The target is a flagellar protein from Symbiobacterium.

Target sequence: MSASALLREMIELTRLQVQRVIQRDHQGLLEGSRQQEALLKALQEAEIDGSPEKMRAIYEELEREKVKLQSLLEAESQRVDFLMRLLLGGPELNSVGYPSTVTKRAGGRMLNKKT

Starting binder, a nanobody numbered sequentially along its chain: QVQLVESGGGLVQAGGSLRLSCAASGSNFSAYFMGWYRQAPGKQREVVATSLRETFAIYADSVKGRFTISRDNDKNTVDLQMNNLKPEDTADYYCRADRATDSYTLYDYWGQGTQVTVSS

The two are predicted to dock like this:
Amino acid sequence: MSASALLREMIELTRLQVQRVIQRDHQGLLEGSRQQEALLKALQEAEIDGSPEKMRAIYEELEREKVKLQSLLEAESQRVDFLMRLLLGGPELNSVGYPSTVTKRAGGRMLNKKT
Amino acid sequence: QVQLVESGGGLVQAGGSLRLSCAASGSNFSAYFMGWYRQAPGKQREVVATSLRETFAIYADSVKGRFTISRDNDKNTVDLQMNNLKPEDTADYYCRADRATDSYTLYDYWGQGTQVTVSS
């Protein structure tokens, strides 16, 4: 396969990985990571095709998808860390979390929610 | 919409061969990643082989050198040639088609499966 074809496959695979993060599909993320590694290995031996402009456009598209994936992975990691702190944290987190000047909340209504 | 129908499963002795076939109906088959998955009783479903859109093939370590995935975008088929079968290959085998767009729409389809039994 040519380099441009492999890079386009990487773009599509990275889009799948974005969806797998959103859906919390951990098994799909593991298999997708192995697929990404296989594509990277193939790229090392690939025949470079197309103009520098074409290749740059493909790399830029791939980079956009990688940034989306990284941002979602970071957000998911932060969510898990937050939940673990709530579940495992104690009074220590509560004593650290407020600024020294505590402002009473403005008198917005507290809505009772029925279950 | 994509519909997937697997065929070719059955009973085979260890060391034997089988060829599974997956026929896809619907539009835009060439845009999908195609794969074969398997699930043995009491185990999680696992990937066996994947064919990316341009026929780039990726295999699970347990099947490398024994199994070959092949894809025909003109016939809308993906096949799995299984050679040197082992009892641990006994499972239900499933065909999958998946694709995500740049607008984050996921298309993910599964066949109903075909049973492979490898006797010792």
């Amino acid at each position: 396969m040519s380099a441009s074809a492999l890079l386009r496959e990487m773009i599509e695979l990275t889009r799948l990985q974005v969806q797998r993060v959103i859906q919390r599909d951990h098994q799909g993320l593991l298999e997708g990571s192995r697929q990404q590694e296989a594509l990277l290995k193939a790229l090392q031996e690939a025949e470079i095709d197309g103009s520098p402009e074409k290749m740059r456009a493909i790399y830029e598209e791939l980079e956009r998808e990688k940034v989306k994936l990284q941002s979602l992975l970071e957000a998911e990691s932060q969510r898990v860390d937050f939940l673990m702190r709530l579940l495992l944290g104690g009074p220590e987190l509560n004593s650290v979390g407020y600024p020294s000047t505590v402002t009473k909340r403005a008198g917005g209504r507290m809505l009772n929610k029925k279950t | 919409q994509v519909q997937l129908v697997e065929s070719g499963g059955g009973l085979v002795q260890a060391g034997g061969s089988l060829r599974l076939s997956c026929a896809a109906s619907g539009s835009n088959f060439s845009a999908y990643f195609m794969g074969w998955y398997r699930q043995a009783p009491g185990k999680q479903r696992e990937v066996v082989a994947t064919s990316l859109r341009e026929t780039f093939a990726i295999y699970a370590d347990s099947v490398k050198g024994r199994f070959t995935i092949s894809r025909d975008n003109d016939k809308n088929t993906v096949d799995l040639q299984m050679n040197n079968l082992k009892p641990e290959d006994t499972a239900d085998y499933y065909c999958r088609a998946d694709r995500a767009t740049d607008s984050y729409t996921l298309y993910d389809y599964w066949g109903q499966g075909t049973q492979v039994t490898v006797s010792s």

All structures and binding outcomes here are computed predictions, not measurements.

## Variant 1: positions 58, 98 and 102

Q: The parent, meaning the best design so far, is initially the starting binder. Its I58 in CDR2 rests against target Q35 and A38. In CDR3, D98 touches target L16 and forms a salt bridge with R20, while D102 grazes R15. With I to L at position 58, D to N at 98 and D to T at 102, is predicted binding tighter or looser?

A: Looser, and the model cannot place the binder reliably. Neutral asparagine cannot keep the salt bridge, a plausible cost, but any of the mutations could be responsible.

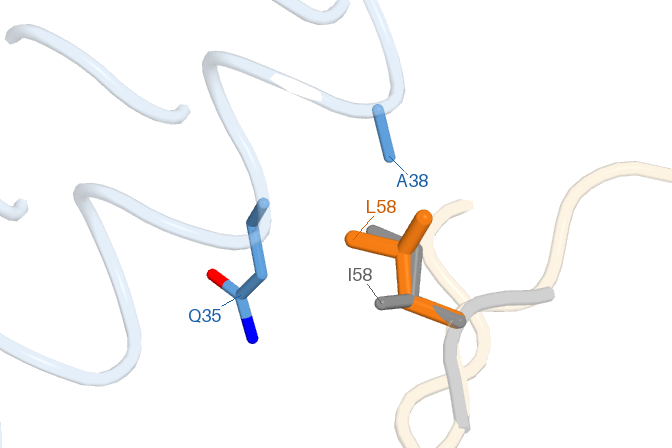
I to L at position 58, laid onto the parent's pose near Q35 and A38, with the old side chain gray, the new one orange and target residues blue. Each close-up shows one of several predicted models, with close polar atoms joined by dashes; the text goes by what most predictions agree on, which may be fewer bonds.

## Variant 2: position 104

Q: Binder Y104 in CDR3 lies against target V18, Q19 and K68, hydrogen bonding to K68 and, through its backbone, to Q19. Is predicted binding lower or higher after Y to G at position 104?

A: Much higher, and this variant becomes the parent. Only the backbone bond to Q19 remains. Lost contacts don't explain a gain, but glycine may let the loop settle in a way the bulky ring prevents.

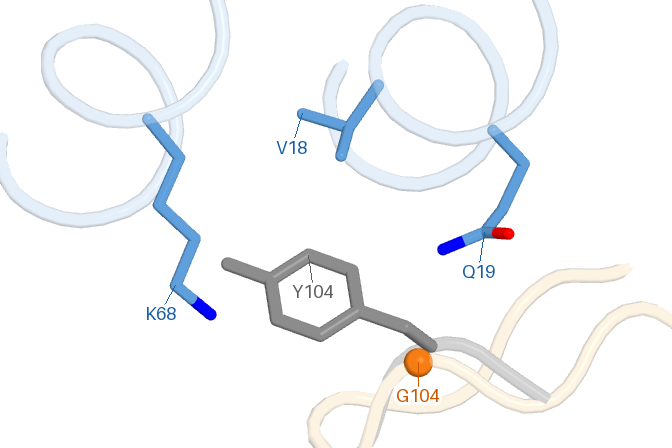
Y to G at position 104, with target V18, Q19 and K68.

## Variant 3: position 52

Q: Binder L52 in CDR2 sits against target E9 and L39. Does L to N at position 52 reduce predicted affinity?

A: Yes, so the parent stays. Asparagine hydrogen bonds to E9 but loses L39. The new polar bond apparently cannot repay the loss of hydrophobic contact between two leucines.

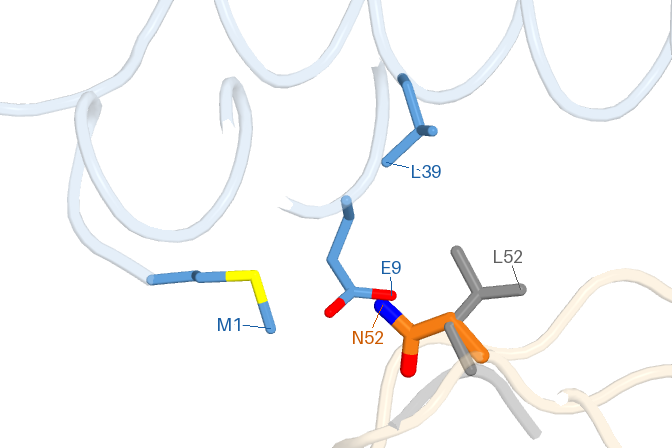
L to N at position 52, with target M1, E9 and L39.

## Variant 4: positions 98 and 102

Q: Binder D98 touches target L16 and pairs with R20, and D102 now leans on R15. What do D to E at position 98 and D to R at 102 do to the modelled complex?

A: They strengthen it, and both carry forward. E98 keeps the same partners. R102 still touches R15, despite their like charges, and reaches a salt bridge with target E61. That bridge or glutamate's longer reach could help, but their effects can't be separated.

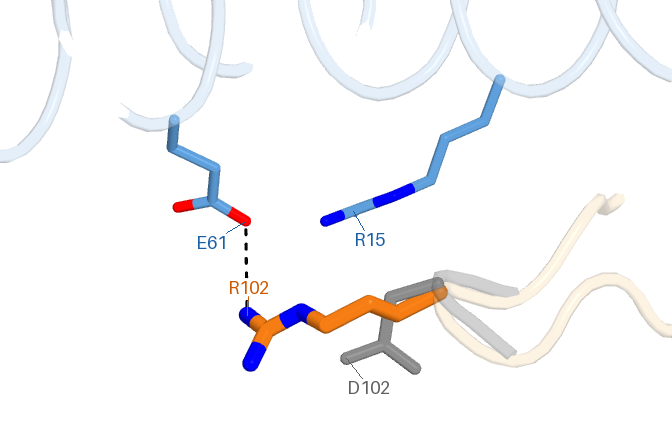
D to R at position 102, with target R15 and E61.

## Variant 5: position 54

Q: Binder E54 in CDR2 touches target M1 and sits near the similarly charged E9. With E to M at position 54, is the variant predicted to bind more tightly than the parent?

A: No, it is essentially unchanged, and the parent stays. Methionine removes the like-charge pairing and spreads across target M1, A5, L6 and E9. The better-looking fit brings no clear benefit by itself.

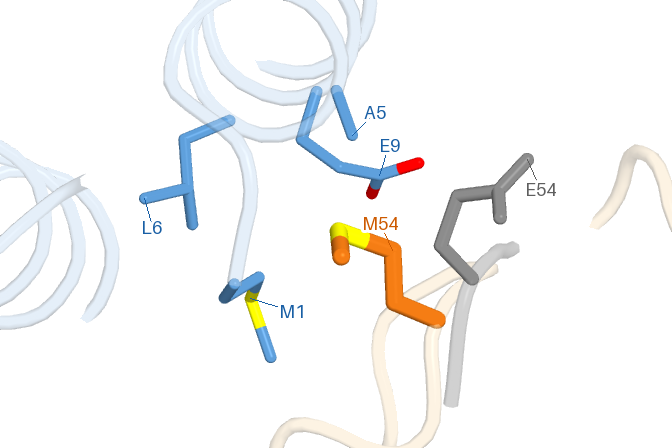
E to M at position 54, with target M1, A5, L6 and E9.

## Variant 6: positions 53 and 100

Q: Binder R53 in CDR2 holds target E9 through a salt bridge and a backbone hydrogen bond, and also touches E12. Binder A100 in CDR3 nestles against target R15 and L16. Does predicted binding rise after R to H at position 53 and A to V at 100?

A: No, it falls sharply, leaving no trustworthy pose. Histidine is shorter and mostly neutral, so it probably cannot replace arginine beside these acids. Valine may also crowd the target helix.

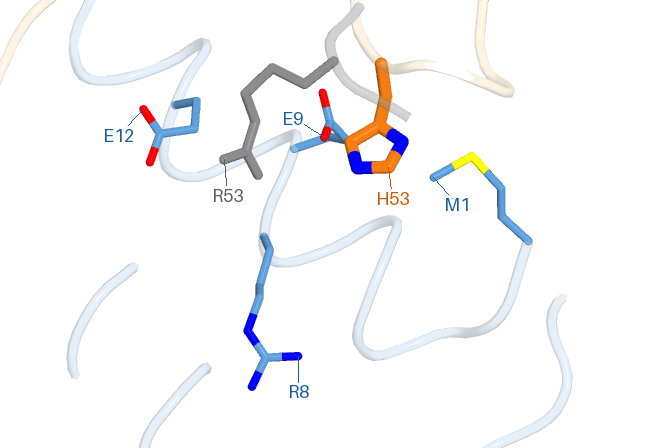
R to H at position 53, laid onto the parent's pose near target M1, R8, E9 and E12.

## Variant 7: position 99

Q: Binder R99 in CDR3 only brushes target L16. Is the variant with R to T at position 99 expected to bind more tightly or more loosely?

A: More loosely, so it is dropped. Threonine makes equally little contact, but elsewhere binder R53 loses its salt bridge to target E9. R99 may matter indirectly, perhaps by shaping the loop.

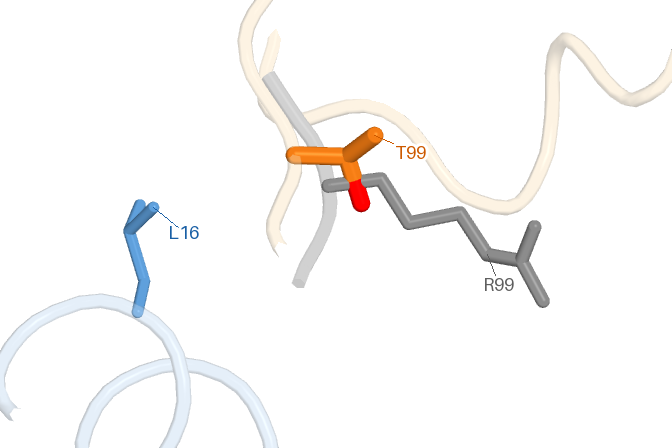
R to T at position 99, with target L16.

## Variant 8: positions 50, 98 and 106

Q: Binder T50 in CDR2 hydrogen bonds to target Q35. In CDR3, E98 meets target L16 and R20, and L106 rests on Q19. Is predicted binding lower or higher after T to K at position 50, E to A at 98 and L to V at 106?

A: Far lower, and the binder's placement becomes uncertain. Alanine cannot pair with R20, lysine may be too long for threonine's space, and valine has less reach than leucine. Any of these could contribute.

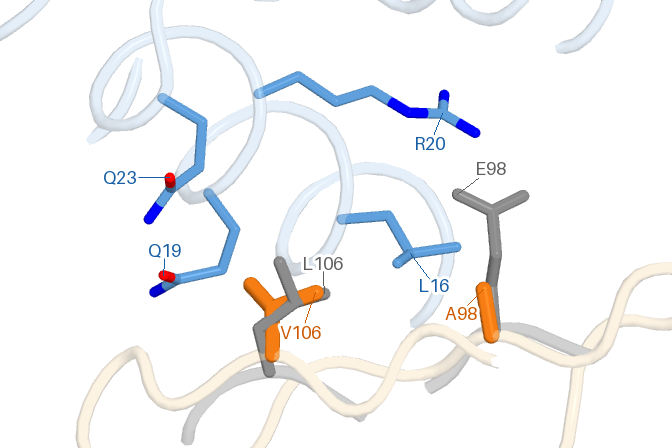
L to V at position 106 and E to A at 98, laid onto the parent's pose near target L16, Q19, R20 and Q23.

## Variant 9: position 100

Q: Binder A100 sits against target R15 and L16. Does A to V at position 100, on its own, reduce predicted affinity?

A: Yes. Valine adds contact with target Q19, but binder R53 fits less closely against E9, suggesting that the extra bulk nudges the binder aside. The drop is smaller than in variant 6, so the histidine probably added to that loss.

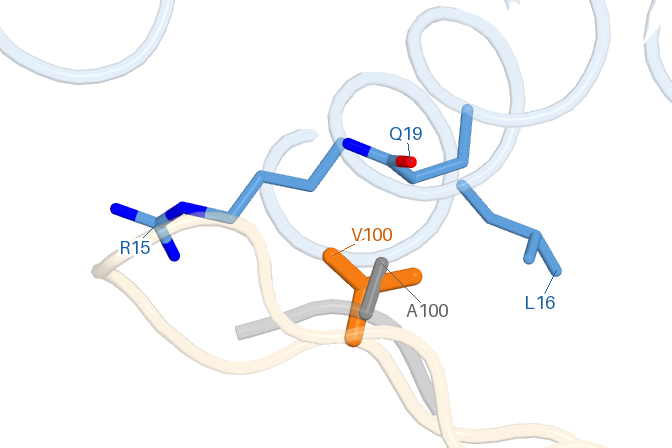
A to V at position 100, with target R15, L16 and Q19.

## Variant 10: positions 58 and 104

Q: Binder I58 touches target Q35, and G104 makes its backbone bond to Q19. What do I to Y at position 58 and G to H at 104 do to the modelled complex?

A: They weaken it greatly. Y58 adds target R34 and H104 hydrogen bonds to K68, but binder R53 loses its salt bridge to E9. A ring at 104 again accompanies a poorer prediction, though Y58 may share the blame.

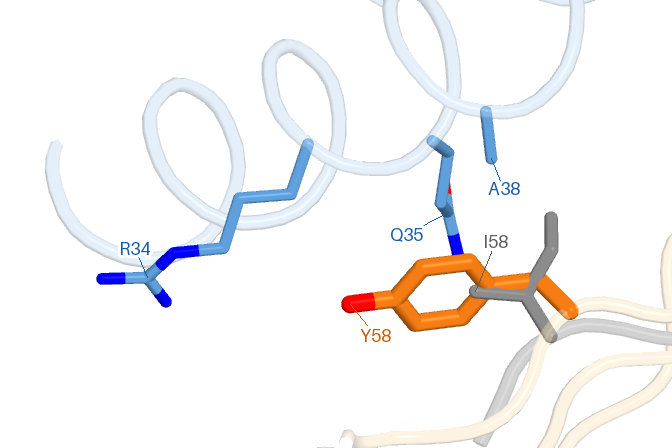
I to Y at position 58, with target R34, Q35 and A38.

## Variant 11: positions 50, 56 and 106

Q: Binder T50 bonds to target Q35, and L106 touches Q19. Binder F56 in CDR2 covers a hydrophobic patch of target M1, L6, A38, L39 and A42. With T to S at position 50, F to L at 56 and L to R at 106, is predicted binding tighter?

A: No, it is about the same, so the parent stays. S50 loses the hydrogen bond, and L56 keeps only A38 and L39. R106 gains a hydrogen bond to target Q23 and a salt bridge to D25, though it approaches the positive R20. Gains and losses may cancel.

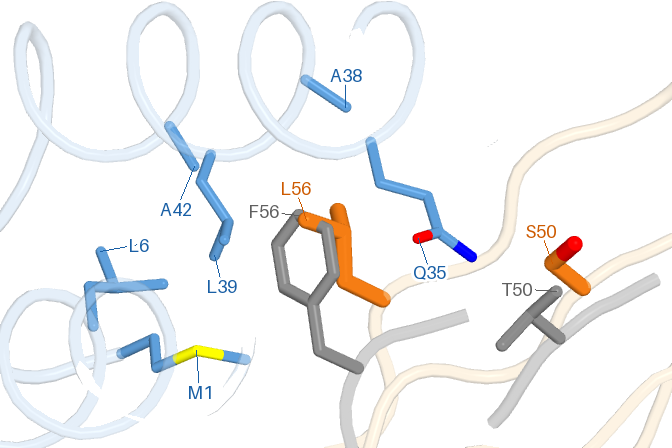
F to L at position 56 and T to S at 50, with target M1, L6, Q35, A38, L39 and A42.

## Variant 12: positions 56 and 102

Q: Binder F56 covers that hydrophobic patch, while R102 touches target R15 and pairs with E61. Does predicted binding rise after F to D at position 56 and R to H at 102?

A: No, it falls steeply. D56 makes no lasting contact, and H102 hydrogen bonds to R15 but loses E61. Binder T50 also lets go of target Q35. Placing a charge against a hydrophobic surface is a likely cost, though it is not tested alone.

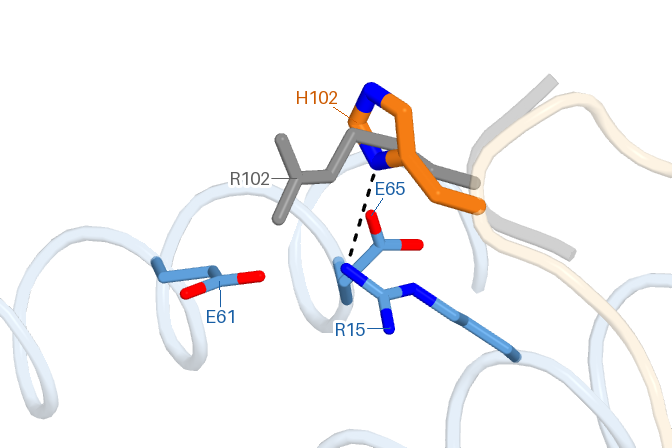
R to H at position 102, with target R15, E61 and E65.

## Variant 13: positions 101 and 106

Q: In CDR3, binder T101 skims target R15 and L106 lies against Q19. With T to N at position 101 and L to V at 106, is predicted binding tighter or looser?

A: Looser. Both new residues keep the same partners, but binder G104 loses its backbone bond to Q19. Either mutation could be shifting the loop.

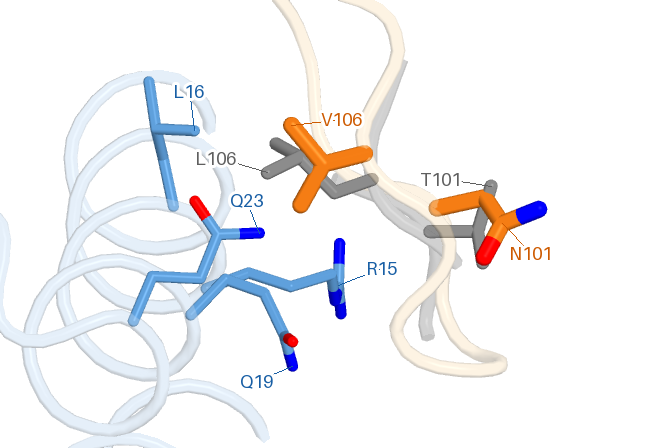
L to V at position 106 and T to N at 101, with target R15, L16, Q19 and Q23.

## Variant 14: position 106

Q: Binder L106 rests on target Q19. Is predicted binding lower or higher after L to G at position 106?

A: Lower, so leucine stays. Glycine hardly reaches Q19, and a new salt bridge from binder R96 to target D25 does not compensate. Together with the valine and arginine variants, this suggests that 106 needs some length.

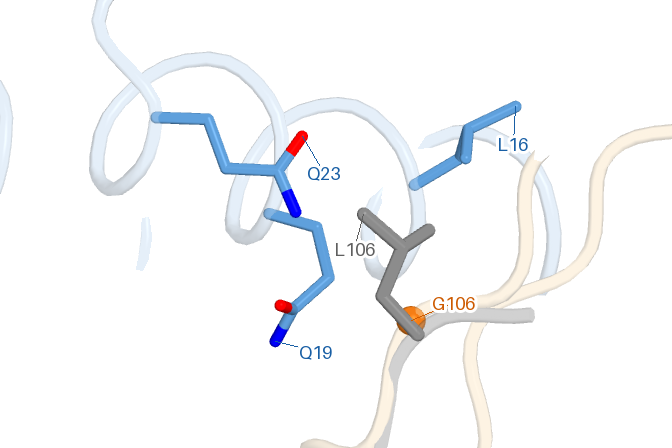
L to G at position 106, with target L16, Q19 and Q23.

## Variant 15: positions 54, 56 and 103

Q: Binder E54 touches target M1 near E9, F56 covers the hydrophobic patch, and S103 in CDR3 has no lasting contact. Do E to M at position 54, F to I at 56 and S to D at 103 reduce predicted affinity?

A: No, it increases, and all three enter the new parent. M54 spans target M1, A5, L6 and E9, I56 touches only M1, and D103 stays clear of the target. Binder T50 gains a hydrogen bond to target E31, and F33 in CDR1 reaches E9. Since M54 alone changed little, the gain probably involves the other mutations, perhaps by reseating CDR2.

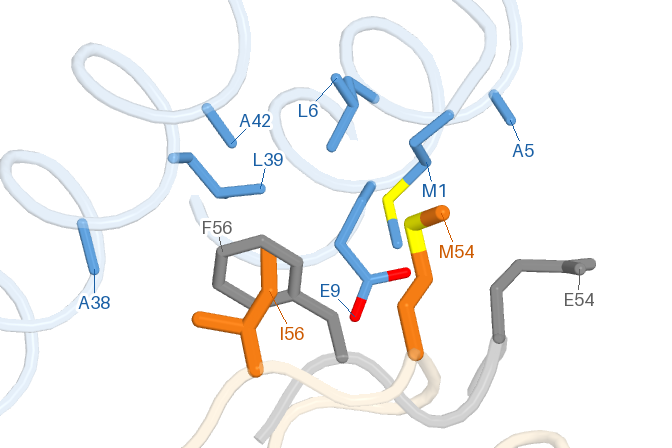
F to I at position 56 and E to M at 54, with target M1, A5, L6, E9, A38, L39 and A42.

## Variant 16: positions 50, 52 and 53

Q: Binder T50 now bonds to target E31 and Q35, L52 touches E9, Q35 and L39, and R53 grips E9 and touches E12. What do T to I at position 50, L to K at 52 and R to K at 53 do to the modelled complex?

A: They weaken it severely. I50 keeps contact but loses its hydrogen bonds, K52 trades Q35 and L39 for a salt bridge to E12, and K53 disengages. Positive charge alone seems insufficient here, though no single mutation can be blamed.

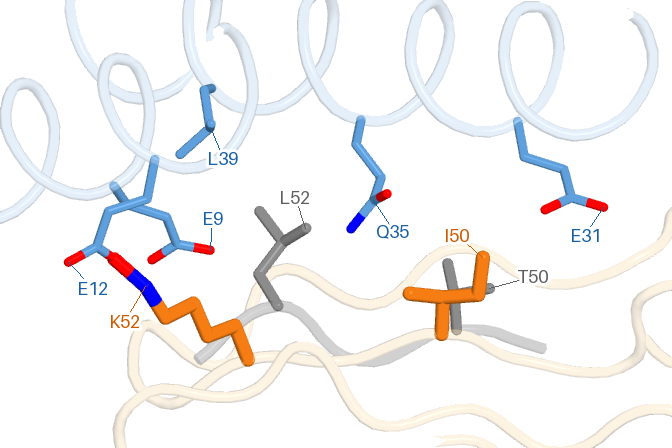
L to K at position 52 and T to I at 50, with target E9, E12, E31, Q35 and L39.

## Variant 17: position 102

Q: In this parent, binder R102 leans on target R15 and lies near the positive R64, with no salt bridge to E61. Is predicted binding tighter with R to I at position 102?

A: No, it is essentially unchanged, and the parent stays. Isoleucine keeps the R15 contact without the like charges, suggesting that charge at 102 matters little in this pose.

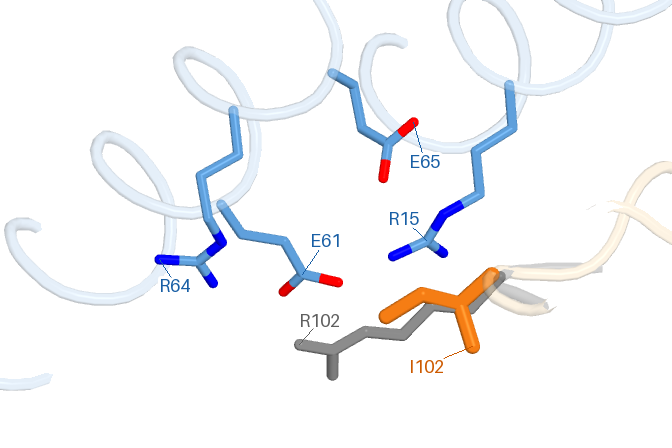
R to I at position 102, with target R15, E61, R64 and E65.

## What this target wants

The best design is variant 15, predicted to bind far better than the start, with a confidently modelled interface. It carries M54, I56, E98, R102, D103 and G104.

Final sequence: QVQLVESGGGLVQAGGSLRLSCAASGSNFSAYFMGWYRQAPGKQREVVATSLRMTIAIYADSVKGRFTISRDNDKNTVDLQMNNLKPEDTADYYCRAERATRDGTLYDYWGQGTQVTVSS

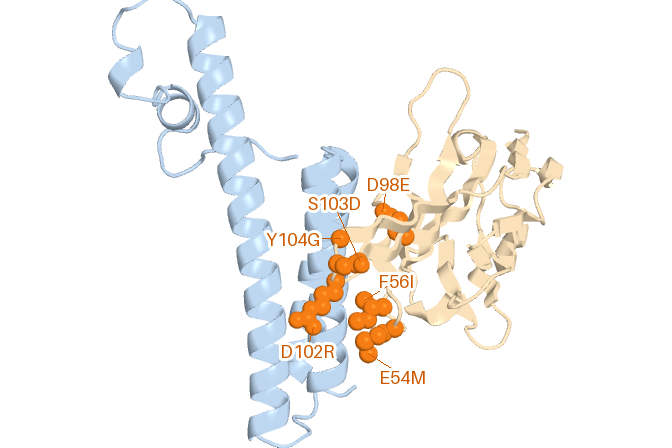
The final complex, with the target pale blue, the binder pale orange and side chains that differ from the start as orange spheres.

The predictions favor a binder that meets the target's helices with both polar and hydrophobic side chains. In CDR2, that means a small hydrogen-bonding residue at 50 for target E31 and Q35, leucine at 52 against L39, and arginine at 53 for E9. Hydrophobic residues suit 54, 56 and 58, although 56 need not be aromatic. Binder F33, never varied, covers target E9, E12, L13 and L16.

In CDR3, the predictions favor an acid at 98 facing target R20, a small alanine at 100, and arginine retained at 99 despite its slight contact. Glycine at 104 gives the clearest single gain and keeps the backbone bond to Q19. Position 106 prefers a side chain long enough to cover Q19, while 102 accepts arginine or isoleucine.

The predictions argue against added bulk at 100 or 104, a polar residue at 52 and trimming 106. On evidence from combined mutations, they also disfavor an acid at 56, replacing R53 and neutralizing 98. Extra contacts alone are a poor guide, since several variants add them and still lose predicted affinity.